# Refining an antibody Fv against a DUF503 protein

A phenylalanine perched in a loop, with a tryptophan beside it, is the most distinctive residue of this site on the DUF503 domain-containing protein from Calditerrivibrio nitroreducens. The rest of the site spans several strands and one face of a helix.

Target sequence: MLIGSLLLKMNIPAARTLKDKRSVINSLKAKLRNKFNVSVAEVGDKDFWQSAEIAIVVVGDESALIDSQLQEVIKFVENTRDAFIVDIQQEIF

Starting Fv: VH: EVQLQQSGAELVKPGASVKLSCTASGFPVTGRNIHWVKQRPEKGLEWIGRIIPVIGKTKYDPKFQDKATITADTSSNTAYLQLSSLTSEDTAVYYCAGSKNWGMSYWGQGTTLTVSS VL: DIQMTQSPASLSASVGETVTITCRASGNVYDDLAWYQQKQGKSPQLLVYNTNKLADGVPSRFSGSGSGTQYSLKINSLQPEDFGSYYCQHSGSGYWTFGGGTKLEIK

Structure prediction before any mutation:
Amino acid sequence: MLIGSLLLKMNIPAARTLKDKRSVINSLKAKLRNKFNVSVAEVGDKDFWQSAEIAIVVVGDESALIDSQLQEVIKFVENTRDAFIVDIQQEIF
Amino acid sequence: EVQLQQSGAELVKPGASVKLSCTASGFPVTGRNIHWVKQRPEKGLEWIGRIIPVIGKTKYDPKFQDKATITADTSSNTAYLQLSSLTSEDTAVYYCAGSKNWGMSYWGQGTTLTVSS
Amino acid sequence: DIQMTQSPASLSASVGETVTITCRASGNVYDDLAWYQQKQGKSPQLLVYNTNKLADGVPSRFSGSGSGTQYSLKINSLQPEDFGSYYCQHSGSGYWTFGGGTKLEIK
């Protein structure tokens, strides 16, 4: 059993309240769950309007397939209009 | 073991261009941001920019936007820094660094660039 | 663009003393503040990330603190191996900006 993890630091420049940020982040999480077989949560910067840390986790039995899936997740998030990737961290356990 | 191995020292003439390399081992560059940092003794550490290799997206400090070009080749697990129109102000040590824990956790050994007539 | 003001620029202290280095940001950096140590002739090394979290293998005599625009690195019980240069760095605005550095010399 292998576990793939992906941490994303996101910037949400148009957010002016926590409610604005939550709307953007909740929409992104729903889209990710719809498109990919992943677990997703906001895990940091919860009190900041314009910053969020998002964790994505997958399970599998081949590291190359996990890596490919996480790369597709990154590309999908990059196409999001309302939130921008600042930093990434990918690990396979 | 995780390593960033940088290319060797360069001696170049003013007006030329140079391309420095940073090859990762022990991890794929697609899993990290790769940063480039300049160091002159009088100015300390200066962030040049970074690339997100999986998507090829770059961001630069405005001071380097017309000086530096950062690229990555994911098939060779290598990031590059190209510096153009070299002057004596470009004489420095250049580091590459890989992010972890939102910090620059993995550093290359540095490449010394000397721009001399 | 957020500017970092690091102070002091140089500091001289004896082994066993406690020292504090500060960084002030021109705007909110969302606690995305890191500290690096660089010994002469070596690459920088991450000490502290996310304001107050120690990187792997960093001794507990190092500690980071702060919020908003004001951040500090504290070194308790200074050891001979602690001399060198220290830099703060933020990434809260999507740019990675270093402070000007502090050269720590052991008396």

All structures and effects described here come from computational prediction, not measurement, and real binding may differ.

HC and LC mark the antibody's heavy and light chains, and residues without either label belong to the target. Numbering runs sequentially along each chain. Each variant is built on and compared with the parent, the best design so far.

## The helix face and the Phe48 loop

The first variant combines HC Ile55Asn with LC Tyr30Trp. The isoleucine packs against Lys75 and Glu78 on the helix, while the tyrosine rests on Phe48 and hydrogen-bonds to Gln50. The modelled interface deteriorates. The tryptophan spreads over Phe48, Trp49 and Gln50 without that bond, and the asparagine only grazes Glu78. Lost nonpolar contact with the helix may outweigh the broader ring.

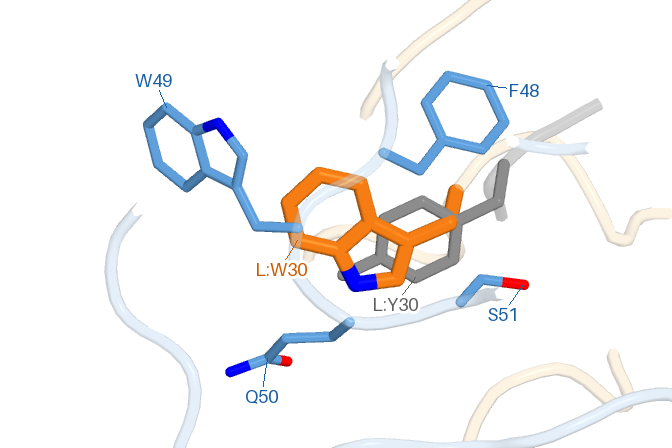
LC Tyr30Trp beside Phe48, Trp49 and Gln50, with the old side chain in gray, the new one in orange and target residues in blue. The close-ups each come from a single predicted structure, whose polar contacts are dashed; the description keeps to bonds found in a majority of the models.

HC Val54Leu alters a residue lying against Gln71 and Ile74, and HC Lys100Asn one that brushes Gln89 and Glu91. The pair is computed to be unfavorable. The leucine trades Ile74 for Leu70, the asparagine hardly reaches Gln89, and HC Asn33 loses its hydrogen bond to the Val86 backbone. A longer side chain on the helix may nudge neighboring loops out of place.

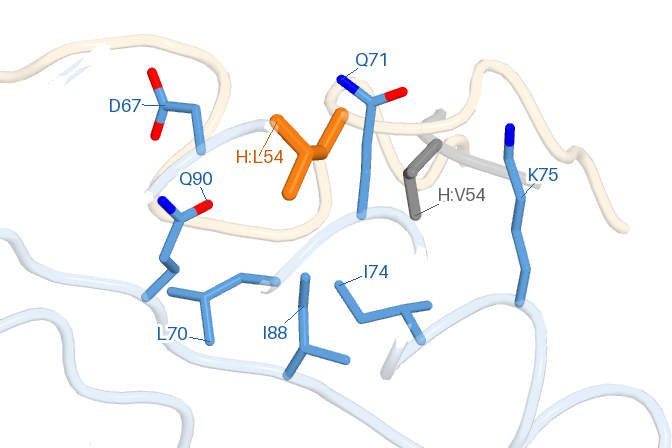
HC Val54Leu near Leu70, Gln71 and Ile74.

Next come HC Asn101Asp and LC Asp32Ser. The asparagine has a backbone hydrogen bond with Gln89, and the aspartate forms a salt bridge with Lys9, though close to the like charges of Asp45 and Glu53. These mutations are expected to hurt. Both new residues make only faint contact, so the loss of the polar links probably costs more than any relief from repulsion.

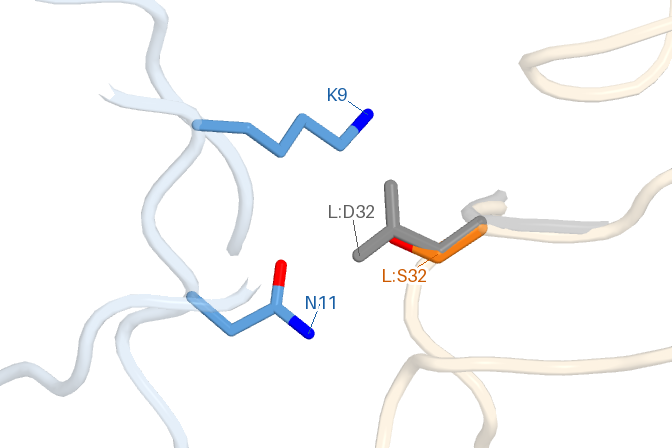
LC Asp32Ser near Lys9 and Asn11, with the parent laid onto the new pose.

## Around Gln89, Gln90 and Glu78

HC Gly31Ser is paired with HC Gly103Ser. Gly31 of the HC bonds backbone to backbone with Gln90, whereas HC Gly103 has no lasting target contact. The modelled interface improves, and this variant becomes the parent. HC Ser31 keeps the bond and adds packing on Gln90, while HC Ser103 stays clear of the target. Replacing flexible glycines could also steady the loops, so either mutation may contribute.

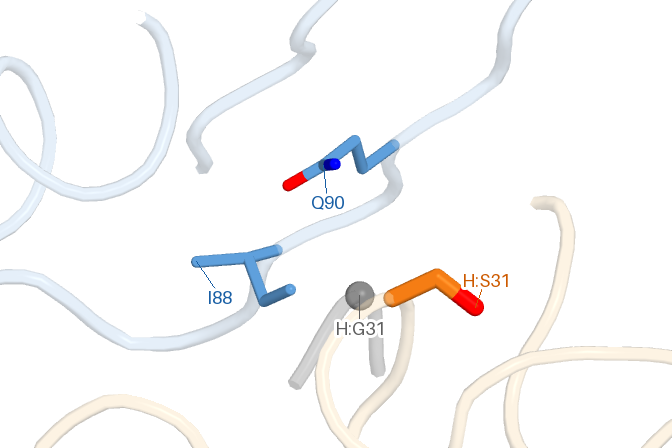
HC Gly31Ser beside Ile88 and Gln90.

HC Arg32Glu reverses a charge that pairs with Glu91, and HC Ile55Leu reshapes the residue on Lys75 and Glu78. Together they are predicted to be very harmful. The pose shifts, the glutamate scarcely touches Gln90, the leucine moves to Gln71 and Ile74, and HC Ser31 lets go of Gln90. Repulsion from Glu91 may play a part.

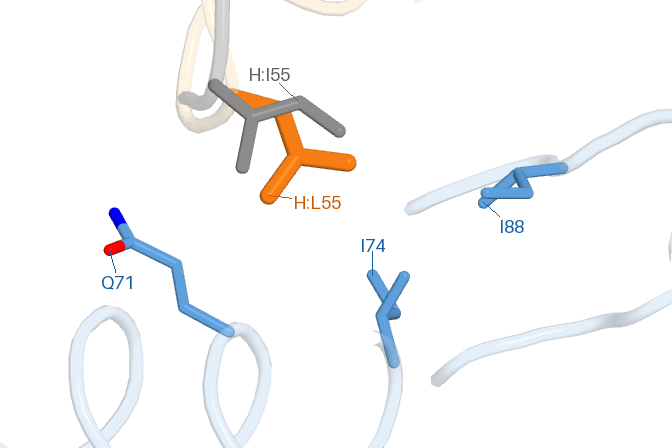
HC Ile55Leu near Gln71, Ile74 and Ile88, with the parent laid onto the new pose.

HC Lys100Thr and HC Asn101Met both face Gln89, which the lysine skims and the asparagine engages through a backbone hydrogen bond. The result is computed to be unfavorable. Neither replacement does more than graze Gln89, and the bond from HC Asn33 to Val86 disappears. The asparagine may support a loop shape that presents the backbone properly.

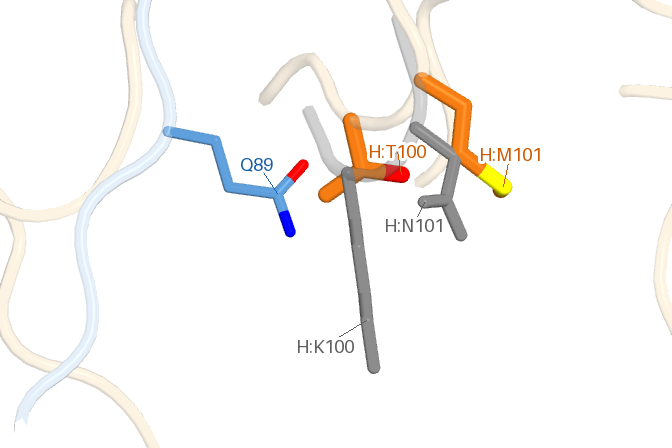
HC Asn101Met and HC Lys100Thr beside Gln89.

HC Ile55Asn returns, now with LC Tyr30His, replacing the residues that pack on Lys75 and Glu78 and on Phe48, respectively. The modelled interface deteriorates sharply. Histidine still meets Phe48, but the asparagine has only glancing contact with Gln71 and Ile74. Both new side chains are more polar, which probably suits these packing roles poorly.

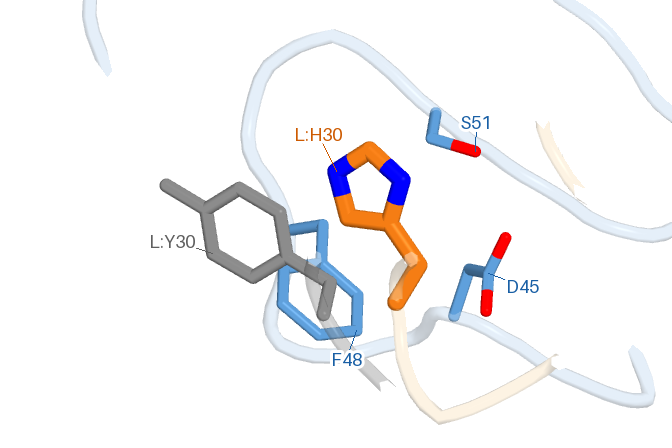
LC Tyr30His near Asp45, Phe48 and Ser51.

HC Lys57Val removes a salt-bridge partner of Glu78, and HC Ser99Lys replaces a hydrogen-bond partner of Asp87. The combination is predicted to be harmless, with no clear gain, and the parent stays. Valine still packs on Glu78, while the new lysine barely reaches Asp87. The bonds from HC Asn33 to Asp87 and HC Arg32 to Glu91 also go, perhaps offset by new helix contacts from HC Val54 and HC Ile55.

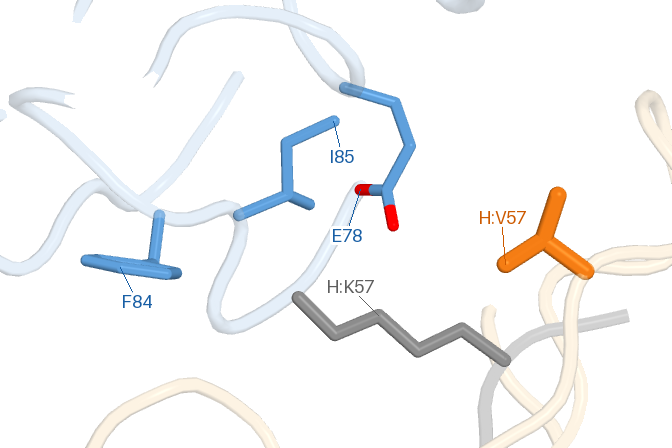
HC Lys57Val near Glu78, Phe84 and Ile85.

## Lys9 and the neighboring surface

LC Asp32Glu lengthens the acid that pairs with Lys9 near Asp45 and Glu53, and LC Ser93Leu enlarges a residue with no stable target contact. This pair is expected to help, and both mutations are carried forward. The glutamate keeps the salt bridge without crowding the target's acids, and the leucine packs on Phe48 and Gln50. Reduced repulsion and added nonpolar contact are both plausible causes.

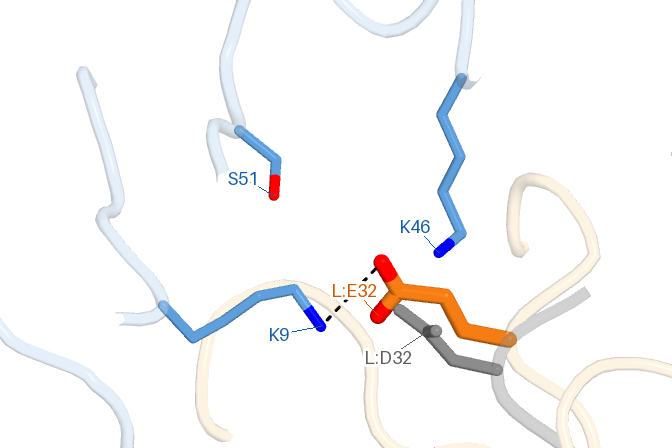
LC Asp32Glu near Lys9, Lys46 and Ser51.

With HC Lys100Arg and LC Tyr30Phe, the residues replaced are a lysine brushing Gln89 and a tyrosine lying on Phe48. The modelled interface is about as good as before, and neither mutation is kept. Arginine gains a salt bridge with Glu91, and phenylalanine preserves the ring contact. The tyrosine hydroxyl seems dispensable, and the extra charge pair brings no evident net benefit.

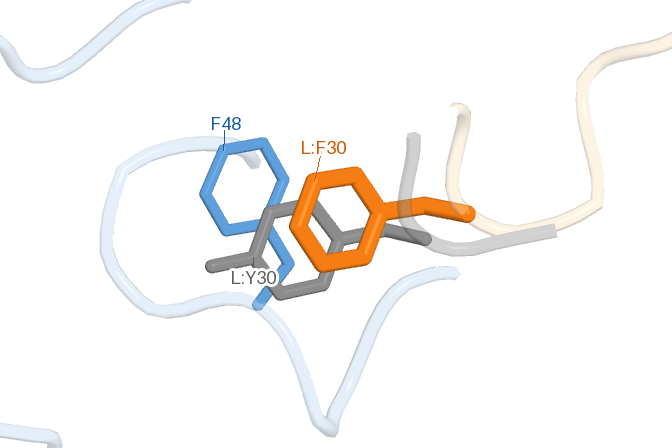
LC Tyr30Phe beside Phe48.

HC Lys100Thr and HC Asn101Thr revisit the lysine's light touch on Gln89 and the asparagine's backbone bond to it. This variant is computed to be strongly unfavorable. Both threonines only skim Gln89, and HC Trp102 stops packing on it. Aspartate, methionine and threonine at HC 101 all lose the bond, suggesting a specific role for asparagine, although none is tested alone.

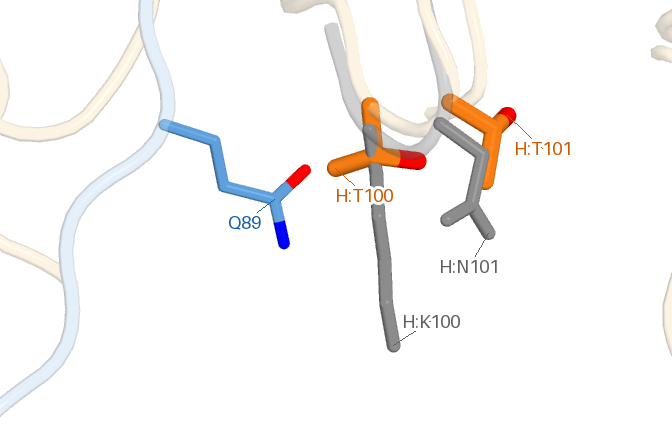
HC Asn101Thr and HC Lys100Thr beside Gln89.

## The strand from Ile85 to Glu91

HC Asn33Tyr comes with HC Ile52Val. The asparagine hydrogen-bonds to Asp87 and the Val86 backbone, and the isoleucine packs on Ile85 and Ile88. The mutations are expected to hurt badly. Tyrosine covers Val86, Asp87 and Ile88 without those bonds, and the shorter valine hardly touches Ile88. A ring is probably a poor substitute for an amide that satisfies the strand's polar groups.

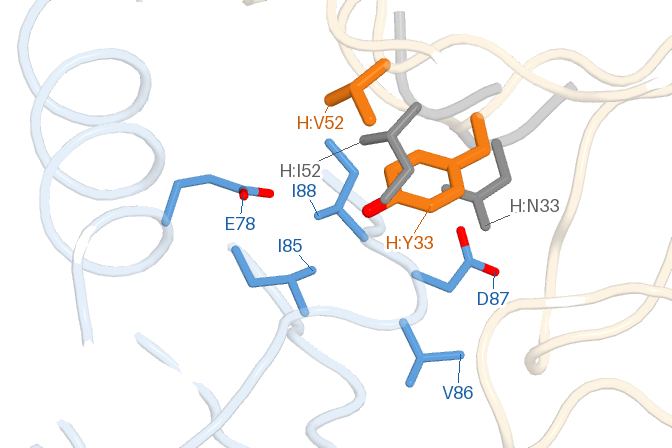
HC Asn33Tyr and HC Ile52Val along Ile85, Val86, Asp87 and Ile88.

HC Ser31Thr adds a methyl group to the residue that bonds to and packs on Gln90. HC Lys57Gly removes a side chain that now reaches both Glu78 and the Ile85 backbone. The computed effect is roughly neutral, leaving the parent in place. Threonine keeps the serine's contacts, while glycine makes no lasting ones. As with valine at HC 57, the salt bridge appears expendable.

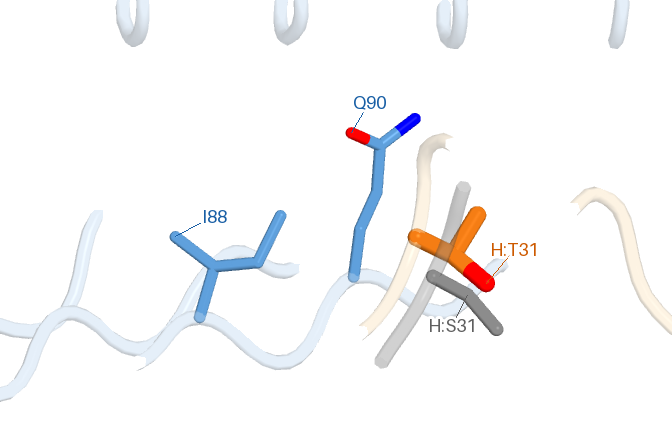
HC Ser31Thr beside Ile88 and Gln90.

In the next variant, HC Arg32Met replaces the partner of Glu91 and the Gln90 backbone, and LC Tyr30His changes the ring on Phe48. The pair is predicted to be harmful. Histidine stays on Phe48, but methionine merely brushes Ile88, and HC Ser31 and HC Asn33 each loosen their hold on the strand. The arginine may help position its neighbors in CDR-H1.

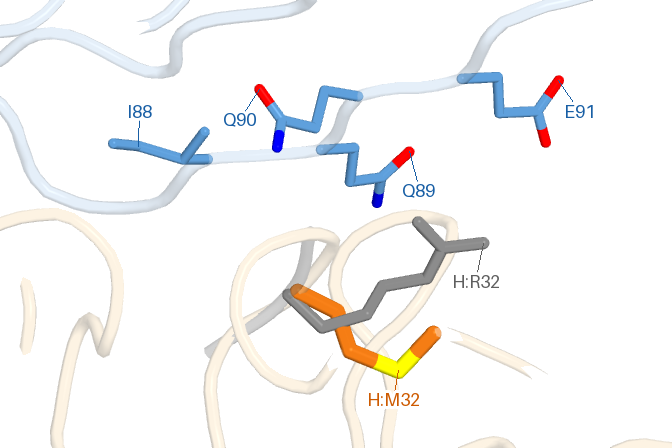
HC Arg32Met near Ile88, Gln89, Gln90 and Glu91.

HC Asn33Phe and LC Tyr30Trp put larger rings in place of the amide bonded to Val86 and Asp87 and the tyrosine on Phe48. The modelled interface deteriorates. Tryptophan packs from Phe48 through Ser51 and bonds to Gln50. Phenylalanine lies over Val86, Asp87 and Ile88, and HC Arg32 loses its links to Gln90 and Glu91. Again, broader packing seems not to repay lost polar bonds along the strand.

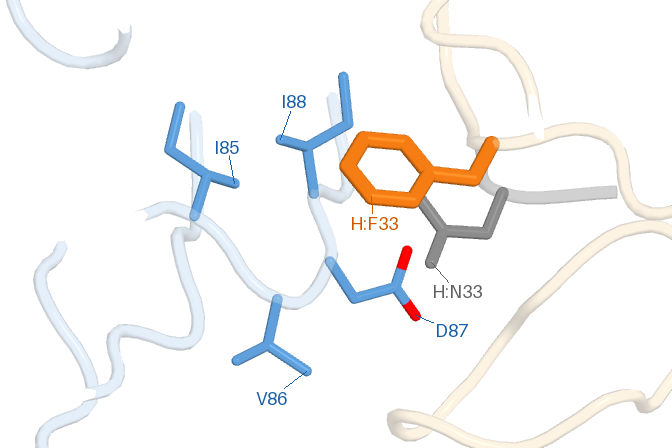
HC Asn33Phe along Ile85, Val86, Asp87 and Ile88.

## CDR-H1 and CDR-H3 at the sheet

HC Arg32Ile, at the residue linked to Gln90 and Glu91, accompanies HC Trp102Phe. The tryptophan lies across Leu7, Leu8, Lys9, Glu53, Asp87, Ile88 and Gln89, and hydrogen-bonds to Glu53. The outcome is computed to be highly unfavorable. Phenylalanine retains only Leu7, Lys9 and Asp87, and isoleucine barely meets Gln90. The smaller ring lacks the indole NH that can bond to Glu53, though losing the arginine may matter as much.

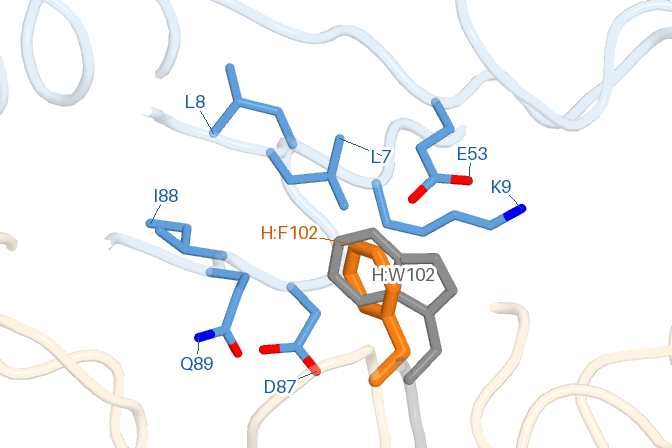
HC Trp102Phe among Leu7, Lys9, Glu53, Asp87 and Gln89.

HC Thr30Ile changes a residue that just grazes Ile88, while HC Arg32Leu again removes the links to Gln90 and Glu91. These mutations are predicted to be severely harmful. The pose shifts, with the isoleucine packing on Gln71 and making a backbone bond with Gln90, while the leucine has no stable contact. HC Ser31 loses Gln90 and HC Asn33 loses Val86, which fits a supporting role for the arginine.

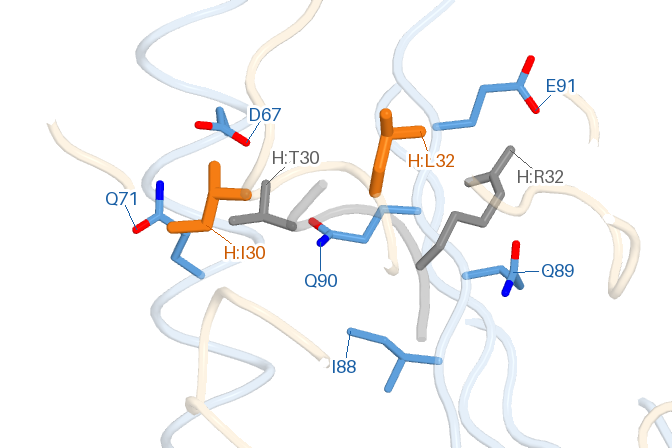
HC Arg32Leu and HC Thr30Ile near Gln71, Ile88, Gln90 and Glu91.

HC Met104Leu and HC Ser105Ala alter CDR-H3 residues that have no lasting contact with the target. The modelled interface improves, and both are kept. Neither new residue engages the target, but HC Ile52 gains Val86 and LC Leu93 gains Asn11 and Ser51. Meanwhile, HC Arg32 loses its bond to Gln90 and LC Trp96 leaves Val86. The effect is presumably indirect, and the contacts do not fully explain it.

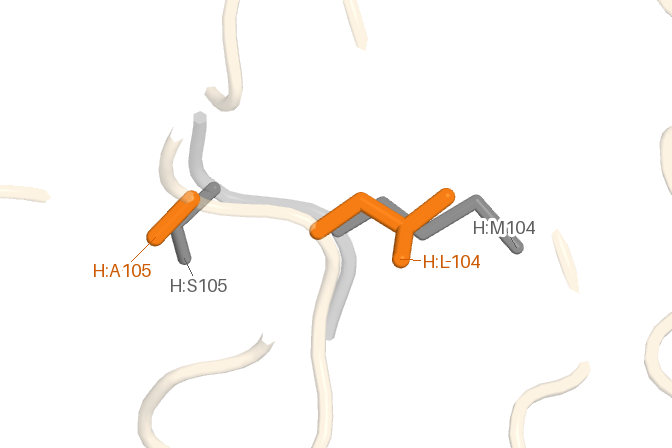
HC Met104Leu and HC Ser105Ala, with no target residue close enough to draw.

## What the site asks of a binder

The best design carries HC Gly31Ser, Gly103Ser, Met104Leu and Ser105Ala, plus LC Asp32Glu and Ser93Leu. Its interface is confidently modelled and is computed to be far more favorable than the starting one.

Final Fv: VH: EVQLQQSGAELVKPGASVKLSCTASGFPVTSRNIHWVKQRPEKGLEWIGRIIPVIGKTKYDPKFQDKATITADTSSNTAYLQLSSLTSEDTAVYYCAGSKNWSLAYWGQGTTLTVSS VL: DIQMTQSPASLSASVGETVTITCRASGNVYDELAWYQQKQGKSPQLLVYNTNKLADGVPSRFSGSGSGTQYSLKINSLQPEDFGSYYCQHSGLGYWTFGGGTKLEIK

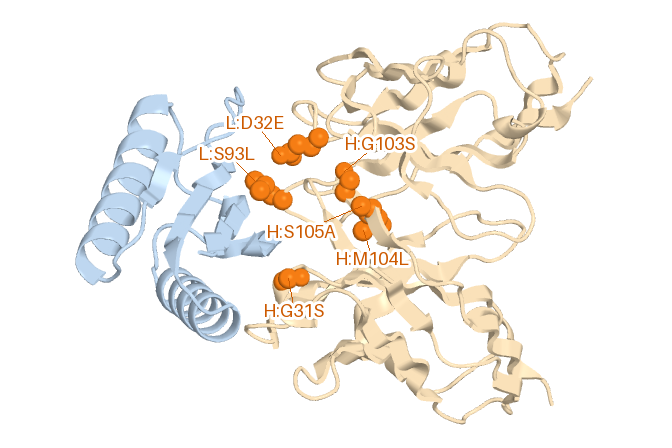
The final complex, with the target in pale blue, the binder in pale orange and side chains that differ from the start as orange spheres.

Since the mutations come in pairs, preferences at single positions are inferences. The predictions favor polar recognition of the strand from Val86 to Gln90, using serine or threonine at HC 31 and asparagine at HC 33 and HC 101, with tryptophan at HC 102 spanning the sheet and bonding to Glu53. They also favor arginine at HC 32, although it is not among the final design's main contacts.

Around this core, the models prefer branched nonpolar side chains, with HC Ile52 on the strand and HC Val54 and HC Ile55 on the helix. Lys9 is best met by glutamate at LC 32, and Phe48 by tyrosine or phenylalanine at LC 30 together with leucine at LC 93. HC 57 and HC 99 appear tolerant, and the base of CDR-H3 is worth varying even without direct contact. The predictions argue against rings at HC 33, polar residues at HC 55, and trading the strand's hydrogen bonds for bulk.